Antibody designs against human FDXACB1

The antibody Fv covers a mixed surface on human ferredoxin-fold anticodon-binding domain-containing protein 1 (FDXACB1): a lysine-bearing loop, the start of the helix that follows it, and neighboring strands with several nonpolar side chains.

Target sequence: LYPPCYVHDVSFWIDQKKGFDELEFHTVARAVSQDTIISIQFLSRFQHPKTQQVSLCYRLTYQTCDKALTQQQVASMQSQFRKEIQQHLYVIPR

Starting antibody: VH: QVQLVQSGAEVKKPGATVKISCKVSGYTFTDYYMHWVQQAPGKGLEWMGRVDPEDGETKYDPKFQGRVTITADTSTDTAYMELSSLRSEDTAVYYCARDYYGDISYWRYFDYWGQGTLVTVSS VL: DIVMTQSPDSLAVSLGERATINCKSSQSVFYSSDNKNYLAWYQQKPGQPPKLLIYWASTRESGVPDRFSGSGSGTDFTLTISSLQAEDVAVYYCQQYYSTPTFGQGTKLEQL

The predicted pose of the binder on its target:
């Protein structure tokens, strides 16, 4: 069986004093998706030339071993993930 | 010139509480976390916890959770570490240390340290 | 928790000779998001607080003599003193800050 795979990117501004806890980011991703996110890939870092604010971008891959995911289920997980990182990690989603 | 100046040595009995101060000068106190590190005789350095002086948020090492309280008073630019239910194994030198203000790092190295405060716990 | 293991526990080196201190972490302390190894080295003399020598594995702190250098990546790191001076007699600690900070057990450097 070869279930479908969905890819969504997430980008966000960080709080440079508080810093970005990448280990907790992975923990939140696993919790929200019930381990449906199978890959988290760092894509880029951007520093705004005027404000010096820093944003990070990650690519999330959603897939299951034994159940077909729908686009709607993945969109719901992605939406919840964006909310959870804002609540737990001092980030502002873009 | 950054300085971290700690309160003087203390002698305590088991079960007591100690509160050590760390007064800063030479930088904006609320811009950096303040950490506390324990060094027992003949042992290495152990991180105890930290406070963000701006909002009072803290994080503690599980070894000390429940006995340590770290606070900051921005009106006097002074951080405090309070350790309760003292035991003989708490005999140590305690350091306050400032971390580096970095661009994305969550955990950091310590660029300035206080002179240390010896706490002796004995009956 | 990331365990930091230094070797040797102590060493004696003649003035002017090279001293090498190793530090090994139980897991990688490298973050790909900023391409840095989150490792620092400290020098501590008796009755004094630790003094920062090296951060990000190889960057020398301001005011630290050129004879001090750091190298390594991932899990294996080295502090090198190229030509030992008498004032370099101290205990040296590595520290990771990839996660909750932990320190190596220390390496005592003595003059032979």
């Amino acid at each position: 069986l070869y279930p479908p795979c969905y890819v969504h990117d997430v980008s966000f501004w960080i709080d440079q004093k508080k810093g970005f806890d990448e280990l907790e980011f992975h923990t939140v991703a696993r919790a929200v998706s019930q381990d449906t996110i199978i890959s988290i890939q760092f894509l880029s870092r951007f520093q705004h030339p005027k404000t010096q604010q820093v944003s990070l971008c990650y690519r999330l891959t959603y897939q299951t071993c034994d159940k077909a995911l729908t686009q709607q289920q993945v969109a719901s997980m992605q939406s919840q993930f964006r909310k959870e990182i804002q609540q737990h990690l001092y980030v502002i989603p873009r | 010139q950054v300085q971290l100046v700690q309160s003087g040595a203390e002698v305590k009995k088991p079960g007591a509480t100690v509160k050590i101060s760390c007064k800063v000068s030479g930088y904006t106190f609320t811009d950096y976390y303040m950490h506390w590190v324990q060094q027992a005789p003949g042992k290495g350095l152990e991180w105890m916890g930290r406070v963000d002086p701006e909002d009072g948020e803290t994080k503690y090492d599980p070894k000390f959770q429940g006995r340590v309280t770290i606070t900051a008073d921005t009106s006097t630019d002074t951080a405090y570490m309070e350790l309760s239910s003292l035991r003989s194994e708490d005999t140590a030198v305690y350091y306050c240390a400032r971390d580096y203000y970095g661009d994305i790092s969550y955990w950091r190295y310590f660029d300035y340290w206080g002179q240390g405060t010896l706490v002796t716990v004995s009956s | 928790d990331i365990v930091m293991t230094q070797s040797p526990d102590s060493l004696a080196v003649s003035l002017g000779e090279r001293a090498t201190i190793n530090c090994k972490s139980s897991q990688s302390v490298f973050y790909s998001s900023d391409n840095k190894n989150y490792l620092a080295w400290y020098q501590q003399k008796p009755g004094q607080p630790p003094k920062l020598l090296i951060y990000w594995a190889s960057t020398r702190e301001s005011g630290v003599p050129d004879r001090f250098s750091g190298s390594g990546s991932g899990t294996d790191f080295t502090l090198t003193i190229s030509s030992l001076q008498a004032e370099d007699v101290a205990v040296y600690y590595c520290q990771q800050y990839y996660s909750t900070p932990t320190f190596g057990q220390g390496t005592k450097l003595e003059q032979l």

All structures here are predicted, and each outcome is a computed assessment of the interface, not a measurement. H: and L: mark the antibody's heavy and light chains, target residues have no prefix, and numbering is sequential along each chain.

Initially, acidic residues in CDR-H2 form salt bridges with Lys17 and Lys18. CDR-H3 follows the same loop and reaches Ile14 and Arg45, while the light chain meets Glu22, Leu23 and Phe42. Each design modifies the best so far, called the parent.

Design 1 makes L:Phe30Leu and L:Ser32Thr in CDR-L1, where neither original residue steadily touches the target. Predicted affinity decreases. L:Thr32 forms hydrogen bonds with Glu22 and L:Leu30 makes no steady contact, so the contacts leave the loss unexplained.

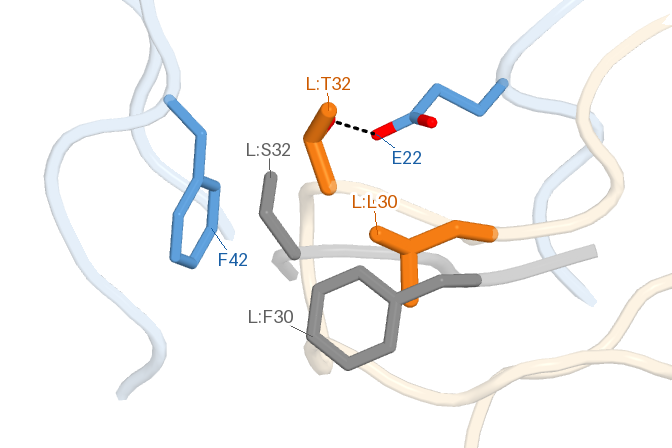
L:Ser32Thr and L:Phe30Leu are shown with Glu22 and Phe42, with old side chains gray, new ones orange and target residues blue. Throughout, dashed lines are the polar contacts of just the one model drawn; only those that persist from model to model count as bonds in the text.

Design 2 pairs L:Phe30Leu with L:Asn35Asp, again replacing residues without steady target contacts. It ranks worse. Neither replacement engages the target, and although L:Ser32 gains a hydrogen bond to Glu22, no cause for the decline is apparent.

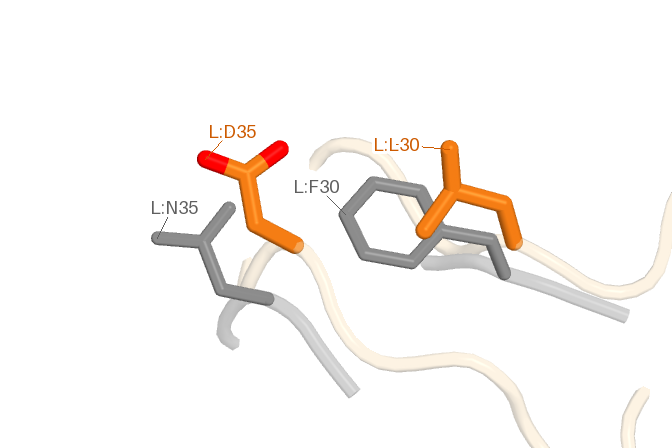
L:Phe30Leu and L:Asn35Asp are shown with no target residue near enough to draw.

Design 3 combines L:Phe30Leu with L:Ser33Phe, replacing a serine that rests against Phe42. The pair is predicted to strengthen binding, and this becomes the parent. L:Phe33 contacts both Glu22 and Phe42, and H:Ile104 gains contact with Leu56. A nonpolar ring plausibly suits this strand surface better than a hydroxyl, though the change is not tested alone.

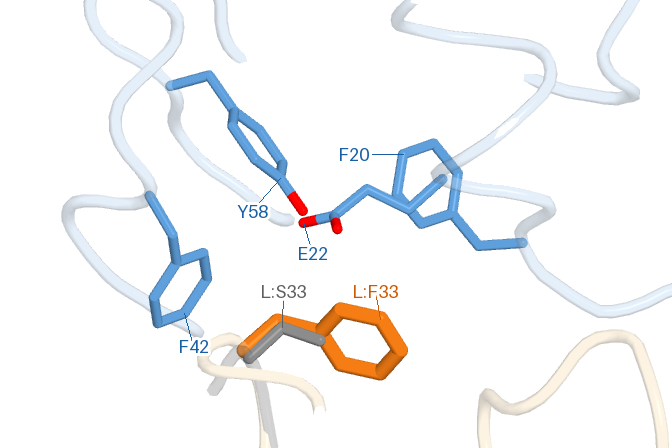
L:Ser33Phe is shown with Phe20, Glu22, Phe42 and Tyr58.

Design 4 makes L:Tyr31Trp, L:Phe33Pro and L:Trp56Tyr. The parent's L:Tyr31 touches Glu22, L:Phe33 touches Glu22 and Phe42, and L:Trp56 in CDR-L2 has no steady contact. Predicted affinity decreases slightly. L:Trp31 adds contact with Phe20 and a hydrogen bond to Glu22, but L:Pro33 keeps only Phe42, and H:Ile104 loses Leu56. The gains and losses may nearly cancel.

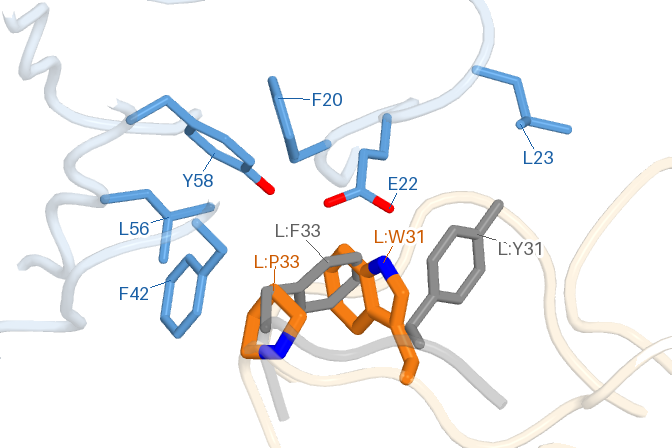
L:Phe33Pro and L:Tyr31Trp are shown with Phe20, Glu22, Leu23, Phe42, Leu56 and Tyr58.

Design 5 makes L:Gln27Glu, outside the contact area, and L:Phe33Ser, replacing the ring against Glu22 and Phe42. It is predicted to impair binding greatly. The serine touches Phe42 and makes a backbone hydrogen bond with Glu22, while CDR-H3 gains hydrogen bonds to Phe20 and Asp21 but loses Leu56. The added polar contacts apparently cannot replace nonpolar packing.

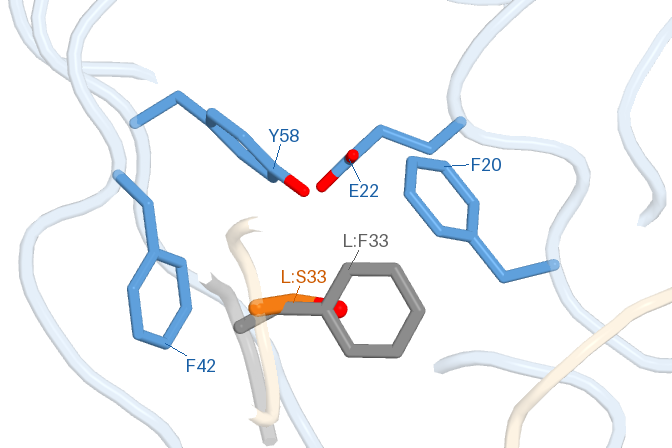
L:Phe33Ser is shown with Phe20, Glu22, Phe42 and Tyr58.

Design 6 replaces the same ring through L:Phe33Ile, with L:Trp56Tyr off the interface. It ranks worse than the parent. Isoleucine reaches Phe20, Phe42, Leu56 and Tyr58 but gives up Glu22, and H:Ile104 again loses Leu56. Shape may matter as well as nonpolar character, although the two changes cannot be separated.

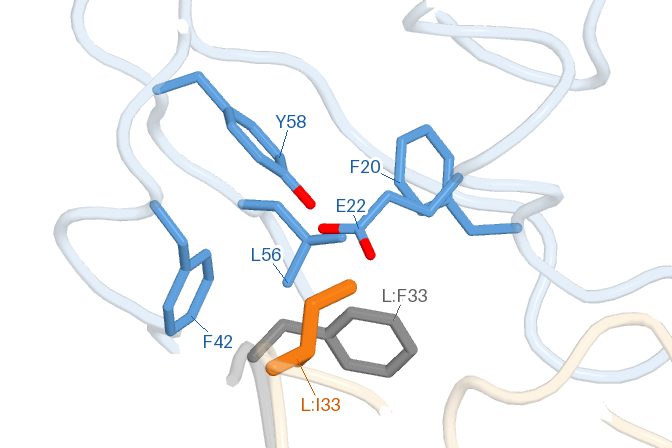
L:Phe33Ile is shown with Phe20, Glu22, Phe42, Leu56 and Tyr58.

Design 7 makes H:Glu54Asp, shortening a side chain that forms a salt bridge with Lys17, and L:Phe33Pro, at the contact with Glu22 and Phe42. Predicted affinity increases greatly, and both changes enter the parent. H:Asp54 only grazes Lys17, while L:Pro33 sits against Phe42 and Leu56. H:Ile104 now reaches Arg45, and H:Tyr106 gains contact with Tyr90 and a backbone hydrogen bond with Phe20, though H:Tyr101 loses Lys17 and H:Arg108 loses Gln16. A shorter acid and a compact, rigid proline may let the loops settle more favorably.

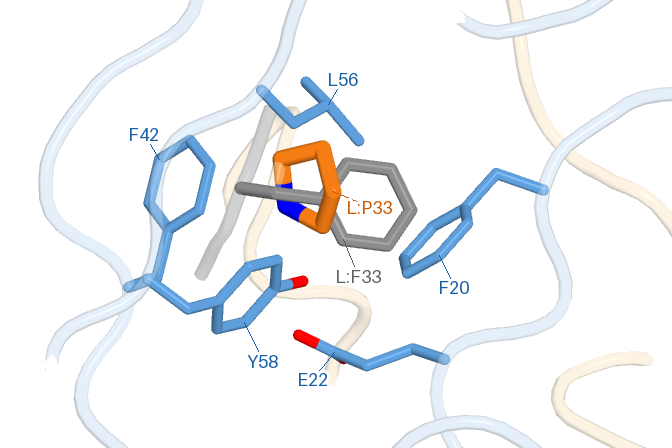
L:Phe33Pro is shown with Phe20, Glu22, Phe42, Leu56 and Tyr58.

Design 8 makes H:Asp54Glu beside Lys17, L:Pro33Ser against Phe42 and Leu56, and L:Asn35Glu at a position without steady contact. It ranks far worse. The Lys17 salt bridge returns, and serine keeps Phe42 but trades Leu56 for a backbone hydrogen bond with Glu22. H:Ile104 also loses Arg45, so reduced packing is a likely contributor.

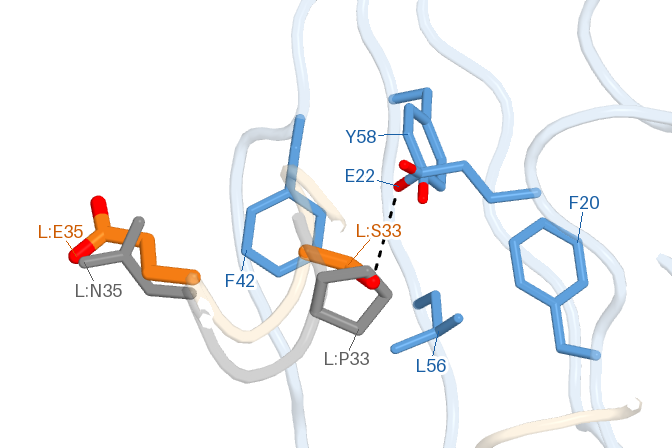
L:Pro33Ser and L:Asn35Glu are shown with Phe20, Glu22, Phe42, Leu56 and Tyr58.

Design 9 combines H:Asp54Glu and L:Pro33Ser with L:Ser99Tyr, replacing a CDR-L3 serine that touches Leu23. The set is predicted to weaken binding sharply. Tyrosine simply keeps the Leu23 contact. The salt bridge returns, but contacts from L:33 to Leu56, H:Ile104 to Arg45 and H:Tyr106 to Tyr90 disappear, suggesting a poorer fit across both chains.

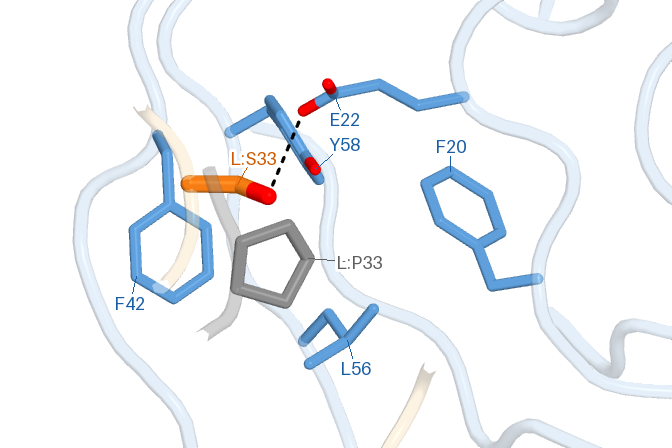
L:Pro33Ser is shown with Phe20, Glu22, Phe42, Leu56 and Tyr58.

Design 10 pairs H:Asp54Glu, beside Lys17, with L:Pro33Asn, placing an amide where proline meets Phe42 and Leu56. Predicted affinity decreases steeply. Asparagine keeps Phe42 and hydrogen-bonds to Glu22 and Tyr58, but loses Leu56, while H:Tyr106 loses its backbone bond with Phe20. Like serine, asparagine may be too polar and flexible for this patch.

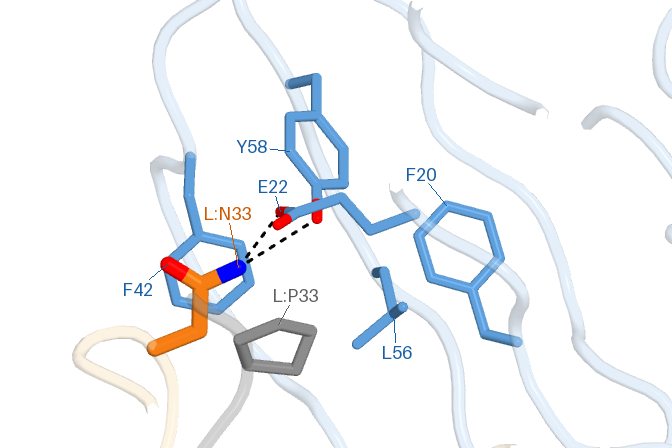
L:Pro33Asn is shown with Phe20, Glu22, Phe42, Leu56 and Tyr58.

Design 11 makes H:Asp54Glu alone, lengthening the acid that grazes Lys17. The change is predicted to be harmful. Glutamate restores the salt bridge with no other shift in contacts, so these do not explain the preference for aspartate. The loss is smaller than in design 10, implying that replacing L:Pro33 with asparagine carries its own cost.

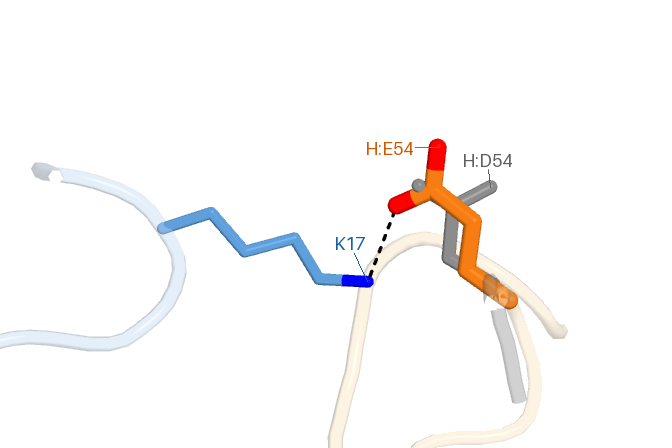
H:Asp54Glu is shown with Lys17.

Design 12 joins H:Asp54Glu and L:Pro33Ser with L:Ser32Gly. In the parent, L:Ser32 hydrogen-bonds to Glu22 and touches Phe42. This design ranks far worse. Glycine makes no steady contact, L:Ser33 bonds to Glu22 but misses Leu56, and CDR-H3 loses hydrogen bonds with Phe20 and Asp21. A more flexible CDR-L1 may loosen the neighboring contacts.

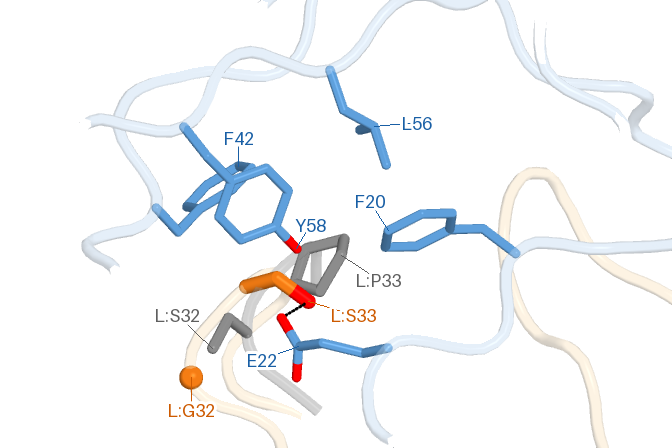
L:Pro33Ser and L:Ser32Gly are shown with Phe20, Glu22, Phe42, Leu56 and Tyr58.

Design 13 makes H:Thr30Asp, L:Ser32His and L:Trp56Tyr. H:Thr30 in CDR-H1 has a backbone hydrogen bond with Lys17, L:Ser32 engages Glu22 and Phe42, and L:Trp56 has no steady contact. Together they are predicted to improve binding, and all are carried forward. Histidine keeps the serine's contacts and also lies against Glu22, while H:Tyr101 regains Lys17. Neither H:Asp30 nor L:Tyr56 steadily touches the target. The added ring packing may help, as may extra negative charge near the lysines, but no single change can be credited.

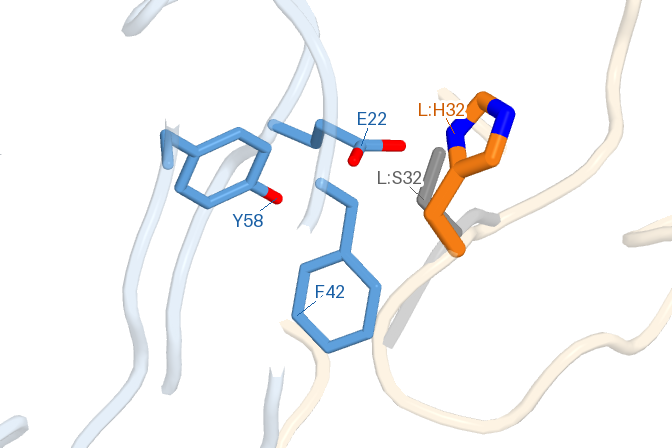
L:Ser32His is shown with Glu22, Phe42 and Tyr58.

Design 14 makes H:Ile104Asp, H:Tyr106Ile and H:Trp107Asn in CDR-H3. The original isoleucine touches Ile14 and Arg45, the tyrosine covers Gly19 through Asp21 and Tyr90, and the tryptophan hydrogen-bonds to Asp21. The combination is predicted to be very harmful. H:Asp104 gains a salt bridge with Arg45, H:Ile106 keeps the tyrosine's partners and adds Lys18, and their backbone bonds with Phe20 persist. However, H:Asn107 scarcely reaches Asp21, and L:Tyr31 loses its hydrogen bond to Phe20. Removing large aromatic surfaces and placing a charge beside Ile14 are both plausible costs.

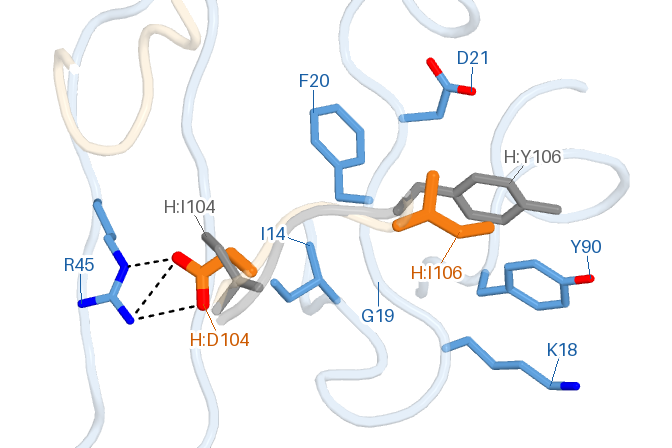
H:Tyr106Ile and H:Ile104Asp are shown with Ile14, Lys18, Gly19, Phe20, Asp21, Arg45 and Tyr90.

Design 15 makes H:Ile104Leu alone, at the contact with Ile14 and Arg45. It is predicted to be harmless, ranking about the same, and the parent stays. Leucine keeps Arg45 and the backbone bond with Phe20, exchanging Ile14 for Val54. Elsewhere, H:Asp30 and H:Tyr33 gain contacts with the lysines, while H:Asp54 loses the Lys17 salt bridge it has in this parent. The site seems to accept either branched nonpolar shape.

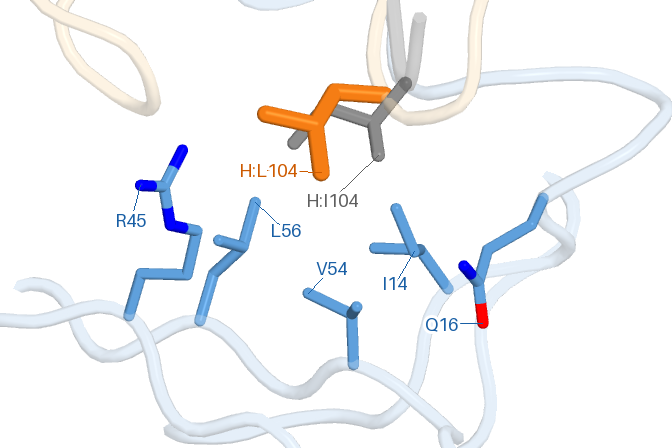
H:Ile104Leu is shown with Ile14, Gln16, Arg45, Val54 and Leu56.

Design 13 is the best overall, with predicted affinity far above the start. It carries H:Thr30Asp, H:Glu54Asp, L:Phe30Leu, L:Ser32His, L:Ser33Pro and L:Trp56Tyr.

Final antibody: VH: QVQLVQSGAEVKKPGATVKISCKVSGYTFDDYYMHWVQQAPGKGLEWMGRVDPDDGETKYDPKFQGRVTITADTSTDTAYMELSSLRSEDTAVYYCARDYYGDISYWRYFDYWGQGTLVTVSS VL: DIVMTQSPDSLAVSLGERATINCKSSQSVLYHPDNKNYLAWYQQKPGQPPKLLIYYASTRESGVPDRFSGSGSGTDFTLTISSLQAEDVAVYYCQQYYSTPTFGQGTKLEQL

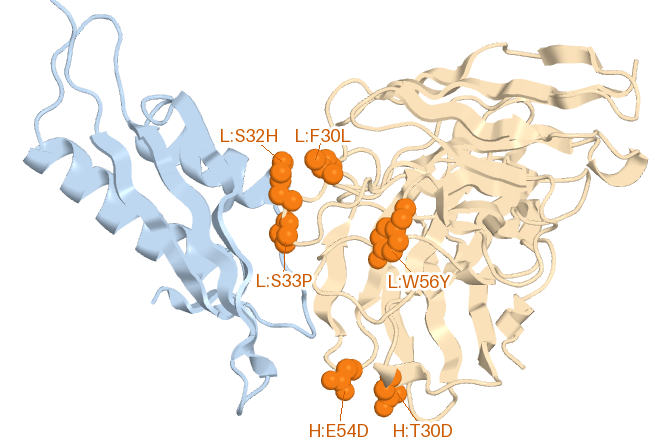
The final complex is shown with the target pale blue, the antibody pale orange and side chains that differ from the start as orange spheres.

The predictions favor a binder that meets Lys17 and Lys18 with acids at H:52, H:54, H:55 and H:57, with aspartate preferred over glutamate at H:54. Along the target loop, they favor backbone hydrogen bonds to Phe20, isoleucine or leucine at H:104, and retention of aromatic H:Tyr106 and H:Trp107, whose individual contributions remain unresolved.

On the light chain, the favored arrangement puts a nonpolar residue at L:33 against Phe42 and Leu56, preferably proline in combination with H:Asp54. Beside it, L:His32 supplies both hydrogen bonding and packing at Glu22, while L:Tyr31 and L:Tyr98 cover Phe20 and the start of the helix. The predictions discourage serine or asparagine at L:33 and replacing the bulky CDR-H3 residues together. They also caution against giving up packing for an extra hydrogen bond or salt bridge, since such bonds repeatedly appear in designs that rank worse.